The surface at stake on UDP-glucose 4-epimerase, a sugar-interconverting enzyme from Bacillota, consisted mainly of a helix, a neighbouring strand and the loops around them. The binder was a 66-residue miniprotein.

Target sequence: MKKANTYLFKKQILESKEITVTDSNMTRFMMTLSEAVDLTLEACVRAQGGEIFVLKMPVICLKDLVDVTIEEVSKKYNVNSEEIKIKEIGLRPGEKLYEELMTCEESKNAVELDRMFVIPSLYSNKFSGENEGAPLAKVQNYSSHNQIPLTKQELKELILKEEII

Starting binder: MEKEAEPFATNPEELLEELEELEKQGIDEVSGFFVFIKNNGGSEIRAPKESADIKILKEKIKEFLK

Predicted starting complex, target first:
Amino acid sequence: MKKANTYLFKKQILESKEITVTDSNMTRFMMTLSEAVDLTLEACVRAQGGEIFVLKMPVICLKDLVDVTIEEVSKKYNVNSEEIKIKEIGLRPGEKLYEELMTCEESKNAVELDRMFVIPSLYSNKFSGENEGAPLAKVQNYSSHNQIPLTKQELKELILKEEII
Amino acid sequence: MEKEAEPFATNPEELLEELEELEKQGIDEVSGFFVFIKNNGGSEIRAPKESADIKILKEKIKEFLK
């Protein structure tokens, strides 16, 4: 996975005033570095062997990410946002409009914690220790295209909190 | 640098040590640090891979271990 798309967009705005976008309808799961580190370390503490820890992440729409990035970079670097062109280049071979986090089949045995799902070992459906008694996850396909994305305002707040721009 | 140095560790202390070694080699970013594999039993973490600055990652791990 390449670095955050906002960094690439920032560079394109400042150097050429033309942003290349794969497909504006694309959705992705997005997680801040701080949150990803915290949750990864929590999973390390919880692990007993054979589990899959699936981190919960908000969804973003690429169109909104582009819009927010243009707005914030233009403001910060005093660039005329009307001069910035957007070129949609289409999906690369094998690239999807969305990401899959957990399949429906996997969710049948997953438990739901506050910030993550836990899929048990293939050789045991019984939990013990830190995950005992947690409620079962809803049985469904967990994909970025079937979740409500962050609003532009929520996405702006996330980007500014991480000081990406 | 994106494909080099996917850190591999079974606990936060080992991860910190690995990151310090990578930093000694002149590496300042790692990718895939969110993938955790527990050697015994094979636990795994499913998250998008992100590139991260080693100095920032070390600070967060140290805070976690406090």

Every structure and every change in binding below was computed, and none was measured at the bench. Each step added mutations to the incumbent, the best design up to that point.

## Step 1: F36V/R46Y/A47M

With F36V/R46Y/A47M, the binder's predicted hold on the target loosened. The mutations lay in its second helix, its strand and the following loop, respectively. Neither this variant nor the starting design could be placed reliably on the target, so contacts offered no explanation.

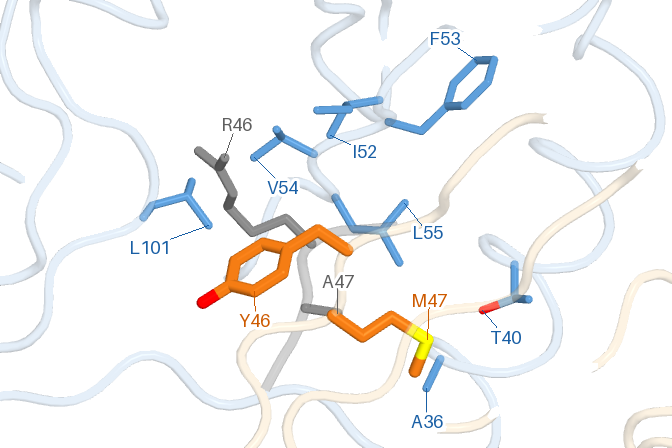
R46Y and A47M near target residues T40, F53 and L55, with old side chains in gray, new ones in orange and the target's residues in blue. These views use one predicted model apiece and draw its polar contacts as dashes; some don't hold up in repeat predictions, and the text doesn't count them.

## Step 2: G42Y/R46N

Judged against the incumbent, G42Y/R46N diminished predicted binding. A flexible loop glycine became aromatic and the strand lost a positive charge, but the binder's position remained too uncertain to say which mattered.

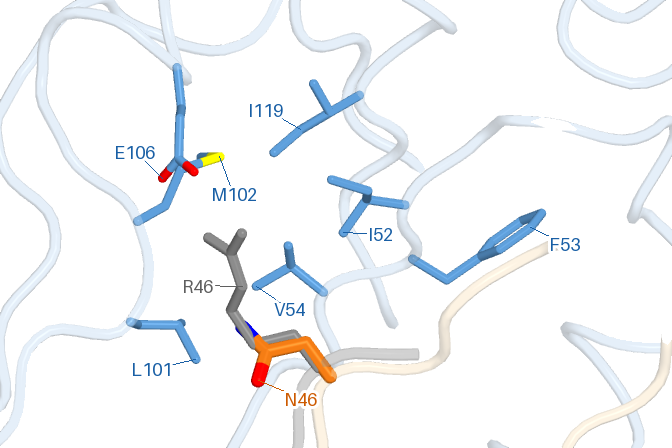
R46N with target residues V54, L101 and E106.

## Step 3: F33V

After F33V, the binder was expected to bind about as before. Trading a ring in the second helix for a small branched side chain left the pose unresolved, and the mutation was not kept.

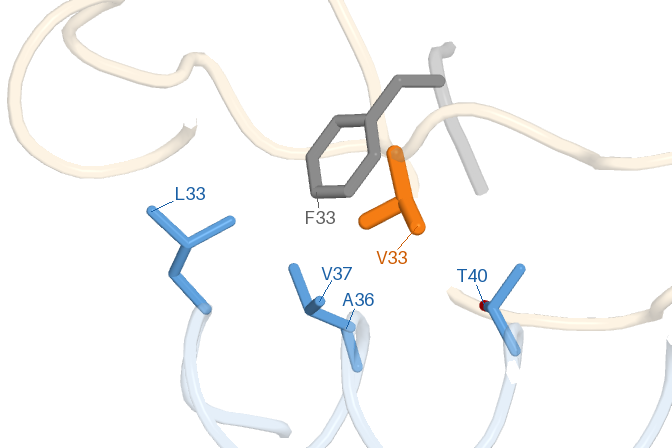
F33V beside target residues L33, A36, V37 and T40.

## Step 4: F36Q/G42E

When F36Q/G42E went into the binder, computed affinity held roughly level. The second helix became more polar and the next loop gained an acid, but no dependable binding mode emerged. The starting design stayed.

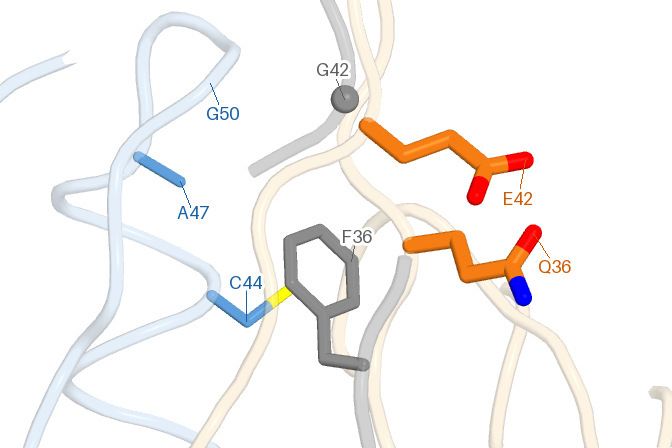
G42E and F36Q near target residues C44, A47 and G50.

## Step 5: F34T

With F34T, the modelled grip was essentially unchanged. Another ring in the second helix gave way, this time to a small polar side chain. Placement stayed doubtful, and the incumbent remained.

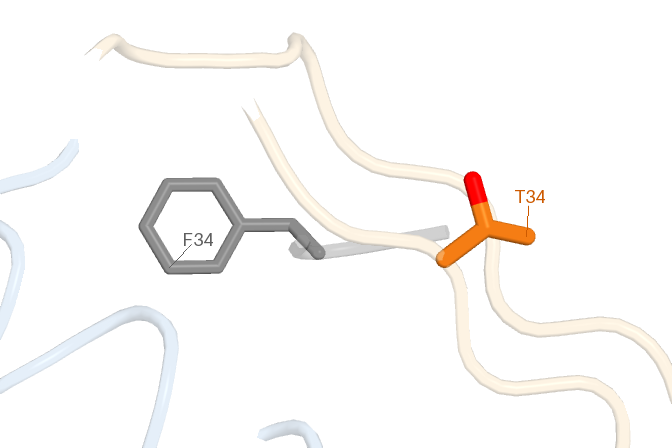
F34T, with the old binder laid onto the new pose and no target residue near enough to draw.

## Step 6: K49S

Compared with the incumbent, K49S made little difference to predicted binding. Replacing a long, charged loop residue with a short polar one did not settle where the binder sat, and the serine was dropped.

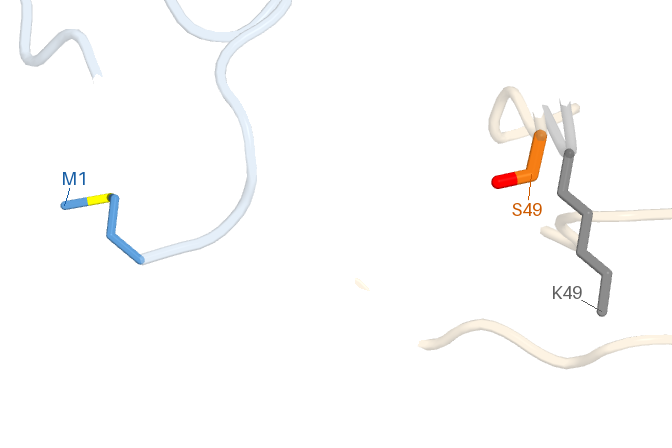
K49S with target residue M1.

## Step 7: S43N/R46P

After S43N/R46P, the binder was expected to bind more loosely. Proline lacks the backbone NH that strands use for pairing, a possible cost at binder position 46. With an accompanying loop mutation and no trustworthy pose, that remained a guess.

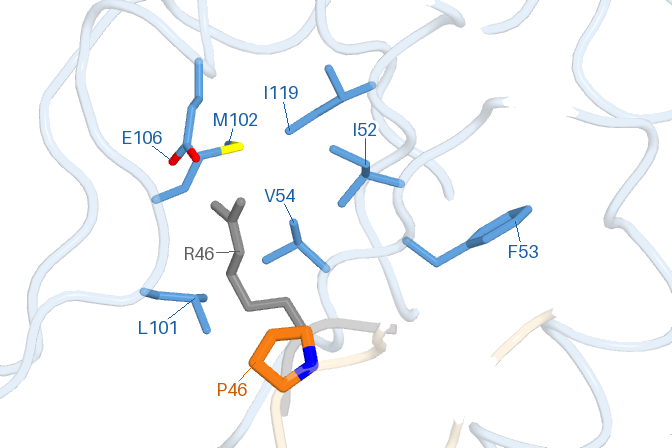
R46P near target residues I52, F53, V54 and E106.

## Step 8: F34H/I45M

When F34H/I45M was introduced, predicted affinity stayed about the same. Histidine put a polar ring in the second helix and methionine a flexible side chain on the strand. The pose was still unclear, and the starting design was still the incumbent.

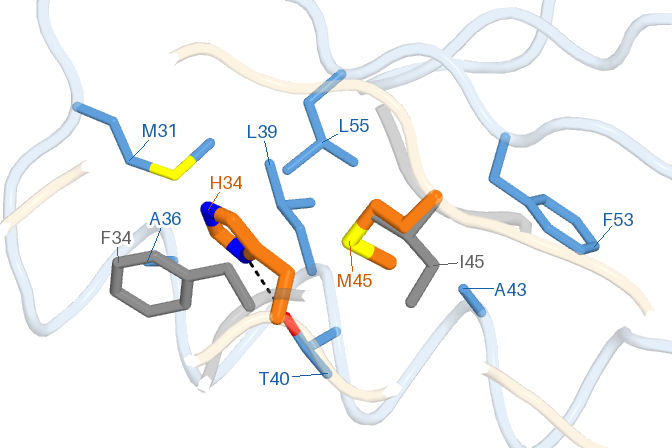
I45M and F34H among target residues A36, T40, F53 and L55.

## Step 9: A5T/N39I/K49Y

With A5T/N39I/K49Y, the predicted hold tightened, and this variant became the incumbent. The binder now had a credible pose. Its loop residue Y49 hydrogen-bonded to the backbone of target M31 and L33 and lay against T32, L33 and A36.

Binder T5, in a loop, and I39, in the second helix, made no consistent contact. Tyrosine was therefore the likeliest contributor, perhaps because it offered a broad ring that lysine and serine lacked, though it was not tested alone.

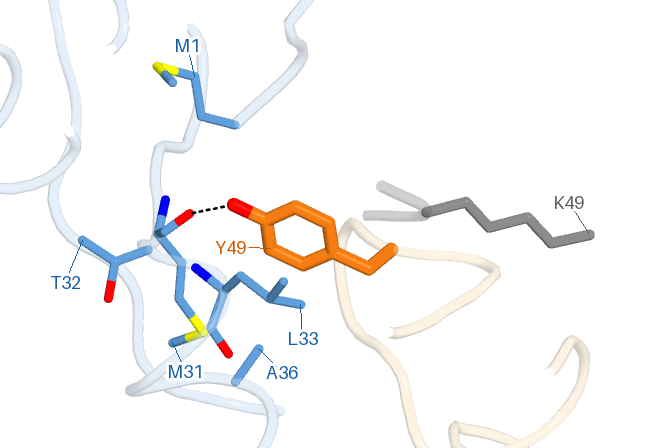
K49Y with target residues M31, T32, L33 and A36.

## Step 10: N11P/L15W/A52L

Against the new incumbent, N11P/L15W/A52L weakened computed binding. Beforehand, binder loop residue N11 had no lasting contact, L15 in the first helix grazed target L41, and loop residue A52 brushed target L33. Afterwards the pose became uncertain. The added bulk or the rigid proline could have been responsible.

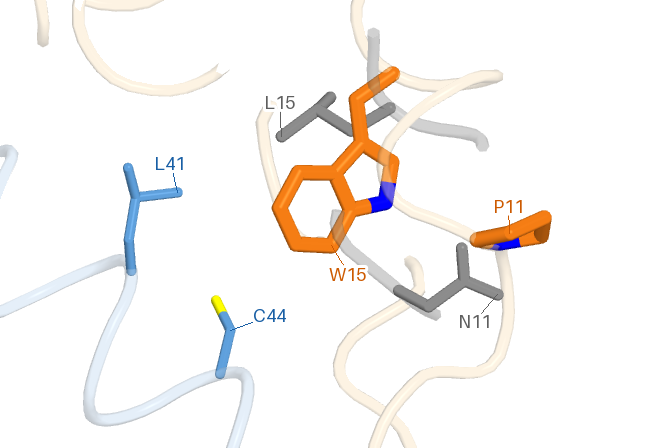
L15W and N11P with target residues L41 and C44.

## Step 11: E4L/G41K

After E4L/G41K, the binder was predicted to bind far more tightly, and both mutations were carried forward. Binder G41, at the end of the second helix, had shared a backbone hydrogen bond with target G50. K41 instead bonded to the backbone of target C44 and rested on A47, while binder I37 gained packing against target A43, C44 and A47.

Binder loop position 4 had no steady contact before or after. The lysine may have helped seat one helix against the other, but its effect was not isolated.

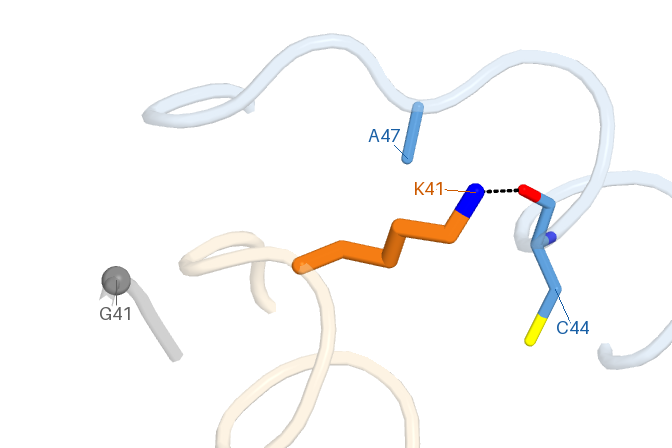
G41K near target residues C44 and A47, with the old binder laid onto the new pose.

## Step 12: K60R

When K60R went into the third helix, computed affinity rose, making a new incumbent. Like the lysine, R60 lay against target S34 and V37 and formed a salt bridge with D38, though it no longer packed against that acid. Binder E63 also ceased to sit close to target D38. Relief of that like-charge repulsion, or arginine's broader charged group, may explain the gain.

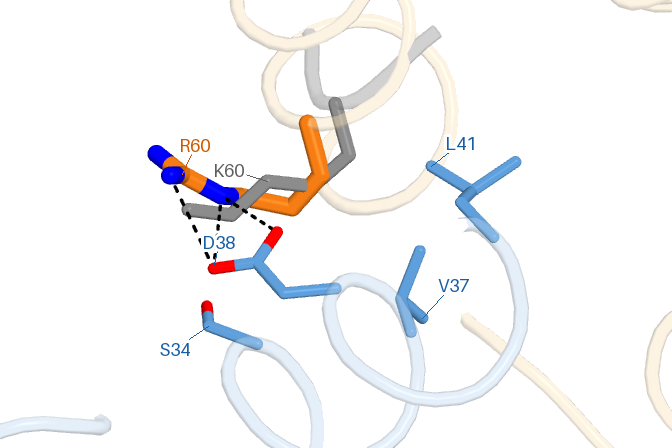
K60R beside target residues S34, V37, D38 and L41.

## Step 13: S43N

With S43N, the modelled hold slackened. The loop serine had hydrogen-bonded to target E51 and the backbone of G49 and G50, while touching F53. Asparagine bonded to E51 and its backbone but only leaned on G49.

Nearby, binder K41 traded its bond to target C44 for one to G50, binder G42 lost its bond to G50, and binder I37 left target A47. The longer side chain seemed to upset a closely fitted network.

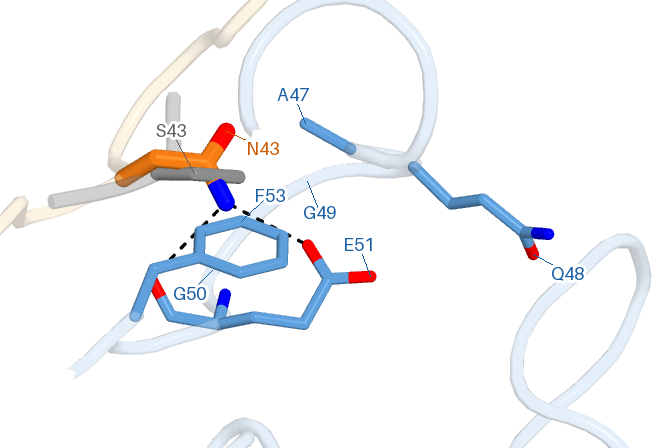
S43N among target residues G49, G50, E51 and F53.

## Step 14: I37E/I45V/E50N

Relative to the incumbent, I37E/I45V/E50N reduced predicted binding. I37, in the binder's second helix, had nestled against target A43, C44, A47 and F53, whereas glutamate found no stable partner. On the strand, V45 kept the contacts with target T40 and L55, but loop position 50 lost target M1. The hydrogen bonds from binder K41 and G42 also disappeared.

A charge facing a nonpolar patch was the most plausible cause, although the three effects could not be separated.

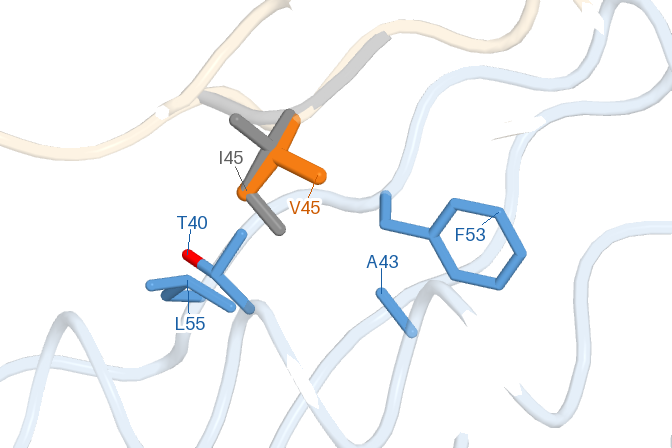
I45V with target residues T40, A43, F53 and L55.

## Step 15: A52L

After A52L, the binder was expected to bind much more loosely. The loop alanine had sat against target L33, and with leucine the binder could no longer be placed reliably. This lone mutation suggested that there was little room beyond a methyl group, which may also have mattered in step 10.

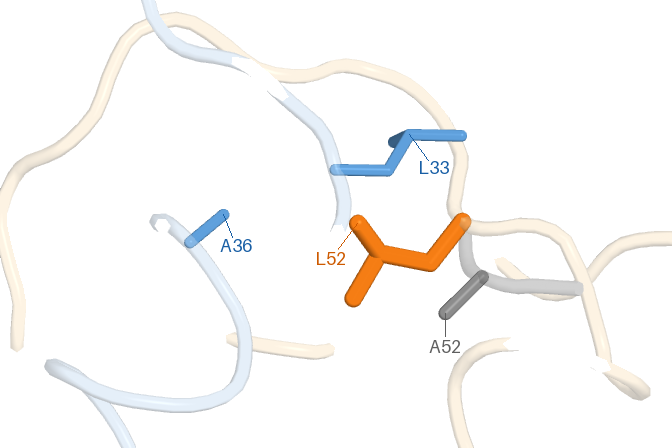
A52L beside target residues L33 and A36.

## Step 16: L15I/A52L

When L15I/A52L was introduced, predicted affinity fell sharply. L15, in the binder's first helix, had no regular contact in the incumbent, while A52 touched target L33. The pose again became uncertain. Since A52L had done the same alone, L15I apparently offered no rescue.

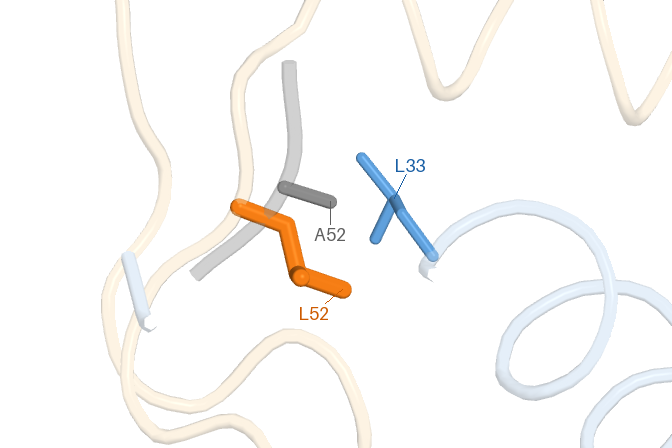
A52L with target residue L33.

## Step 17: P12L/G42K/S43N

With P12L/G42K/S43N, the computed grip loosened greatly, leaving no reliable pose. P12, in the binder's first helix, had made no persistent contact, but G42 and S43 had tied their loop to target G49, G50 and E51. S43N had already proved costly, and losing glycine's backbone freedom may have compounded it, though P12L could have contributed too.

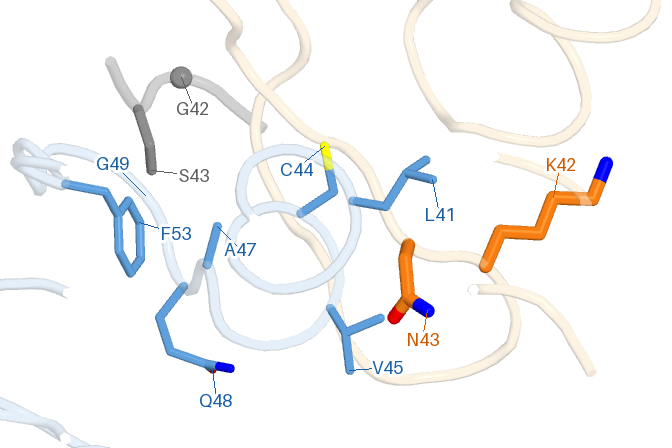
S43N and G42K near target residues C44, A47, G49 and F53, with the variant laid onto the earlier design's pose.

## Step 18: P12L/A52L

Judged against the incumbent, P12L/A52L greatly diminished modelled binding. Binder position 12 still lacked a steady contact, but L52 met target A36, V37 and T40 in place of L33. Binder F33 lost its packing on target V37, T40 and L41.

Binder F8, F36 and I39 picked up target V45, A43 and C44, respectively. The larger leucine appeared to force a rearrangement whose new contacts did not repay the lost ones.

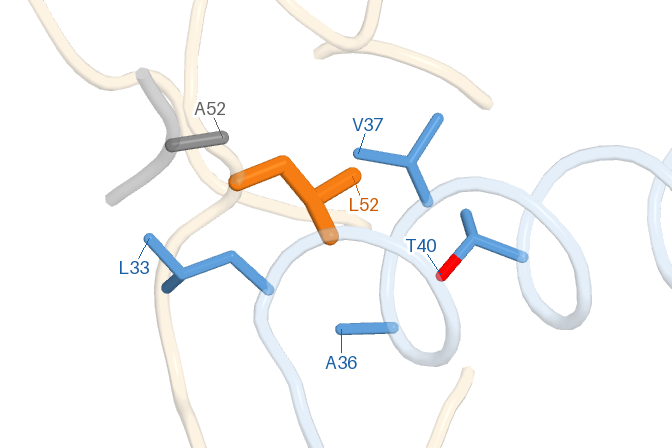
A52L among target residues L33, A36, V37 and T40.

## Step 19: F33Y

After F33Y, the binder was predicted to bind far more weakly. F33, in the second helix, had pressed against target V37, T40 and L41, and tyrosine left no convincing pose. Its hydroxyl may have lacked room or a hydrogen-bonding partner. Valine had been neutral here in step 3, but in a design with no settled interface to lose.

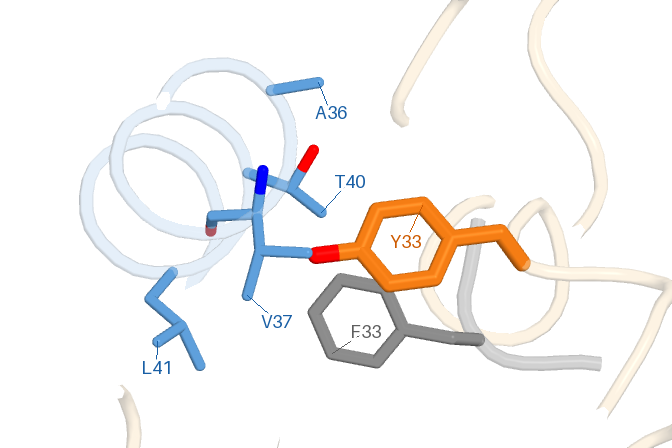
F33Y near target residues V37, T40 and L41, with the variant laid onto the earlier design's pose.

## What the predictions favored

The best design came from step 12 and carried E4L/A5T/N39I/G41K/K49Y/K60R. Its predicted binding was far better than the starting design's, and its interface was modelled with confidence.

Final binder: MEKLTEPFATNPEELLEELEELEKQGIDEVSGFFVFIKINKGSEIRAPYESADIKILKERIKEFLK

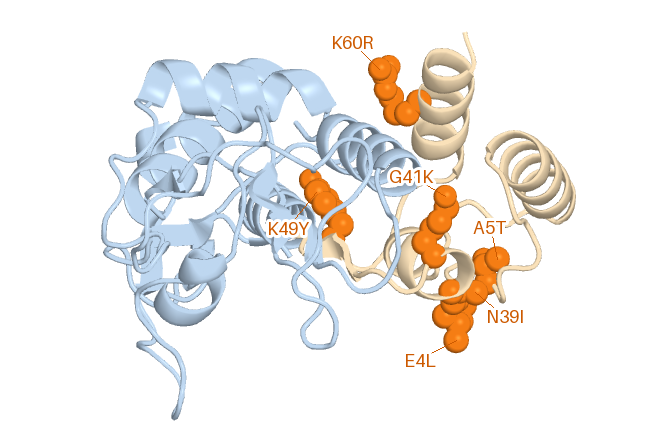
The final complex, with the target in pale blue, the binder in pale orange and side chains that differ from the start as orange spheres.

The predictions favored a nonpolar face against the target helix running from L33 to V45. Binder F33, F34 and I37 supplied it, joined by I56, L57, I61 and F64. Alongside them, arginine was preferred to lysine at binder position 60, opposite target D38.

Binder E44 and R46 paired backbone to backbone with target E51, F53 and L55, while binder I45 packed on target T40 and L55 and R46 formed a salt bridge with target E106. Before this strand, the favored arrangement had a long K41 reaching the backbone of target C44, then a glycine and a small polar serine bonding to the target's G49–E51 loop. After it came an aromatic hydrogen bonder, Y49, and a small A52, both against target L33.

The predictions argued against leucine's bulk at binder position 52, a tyrosine hydroxyl at 33 and the longer asparagine at 43. More tentatively, since those mutations came in groups, they also disfavored an acid at 37 and a lysine in place of G42.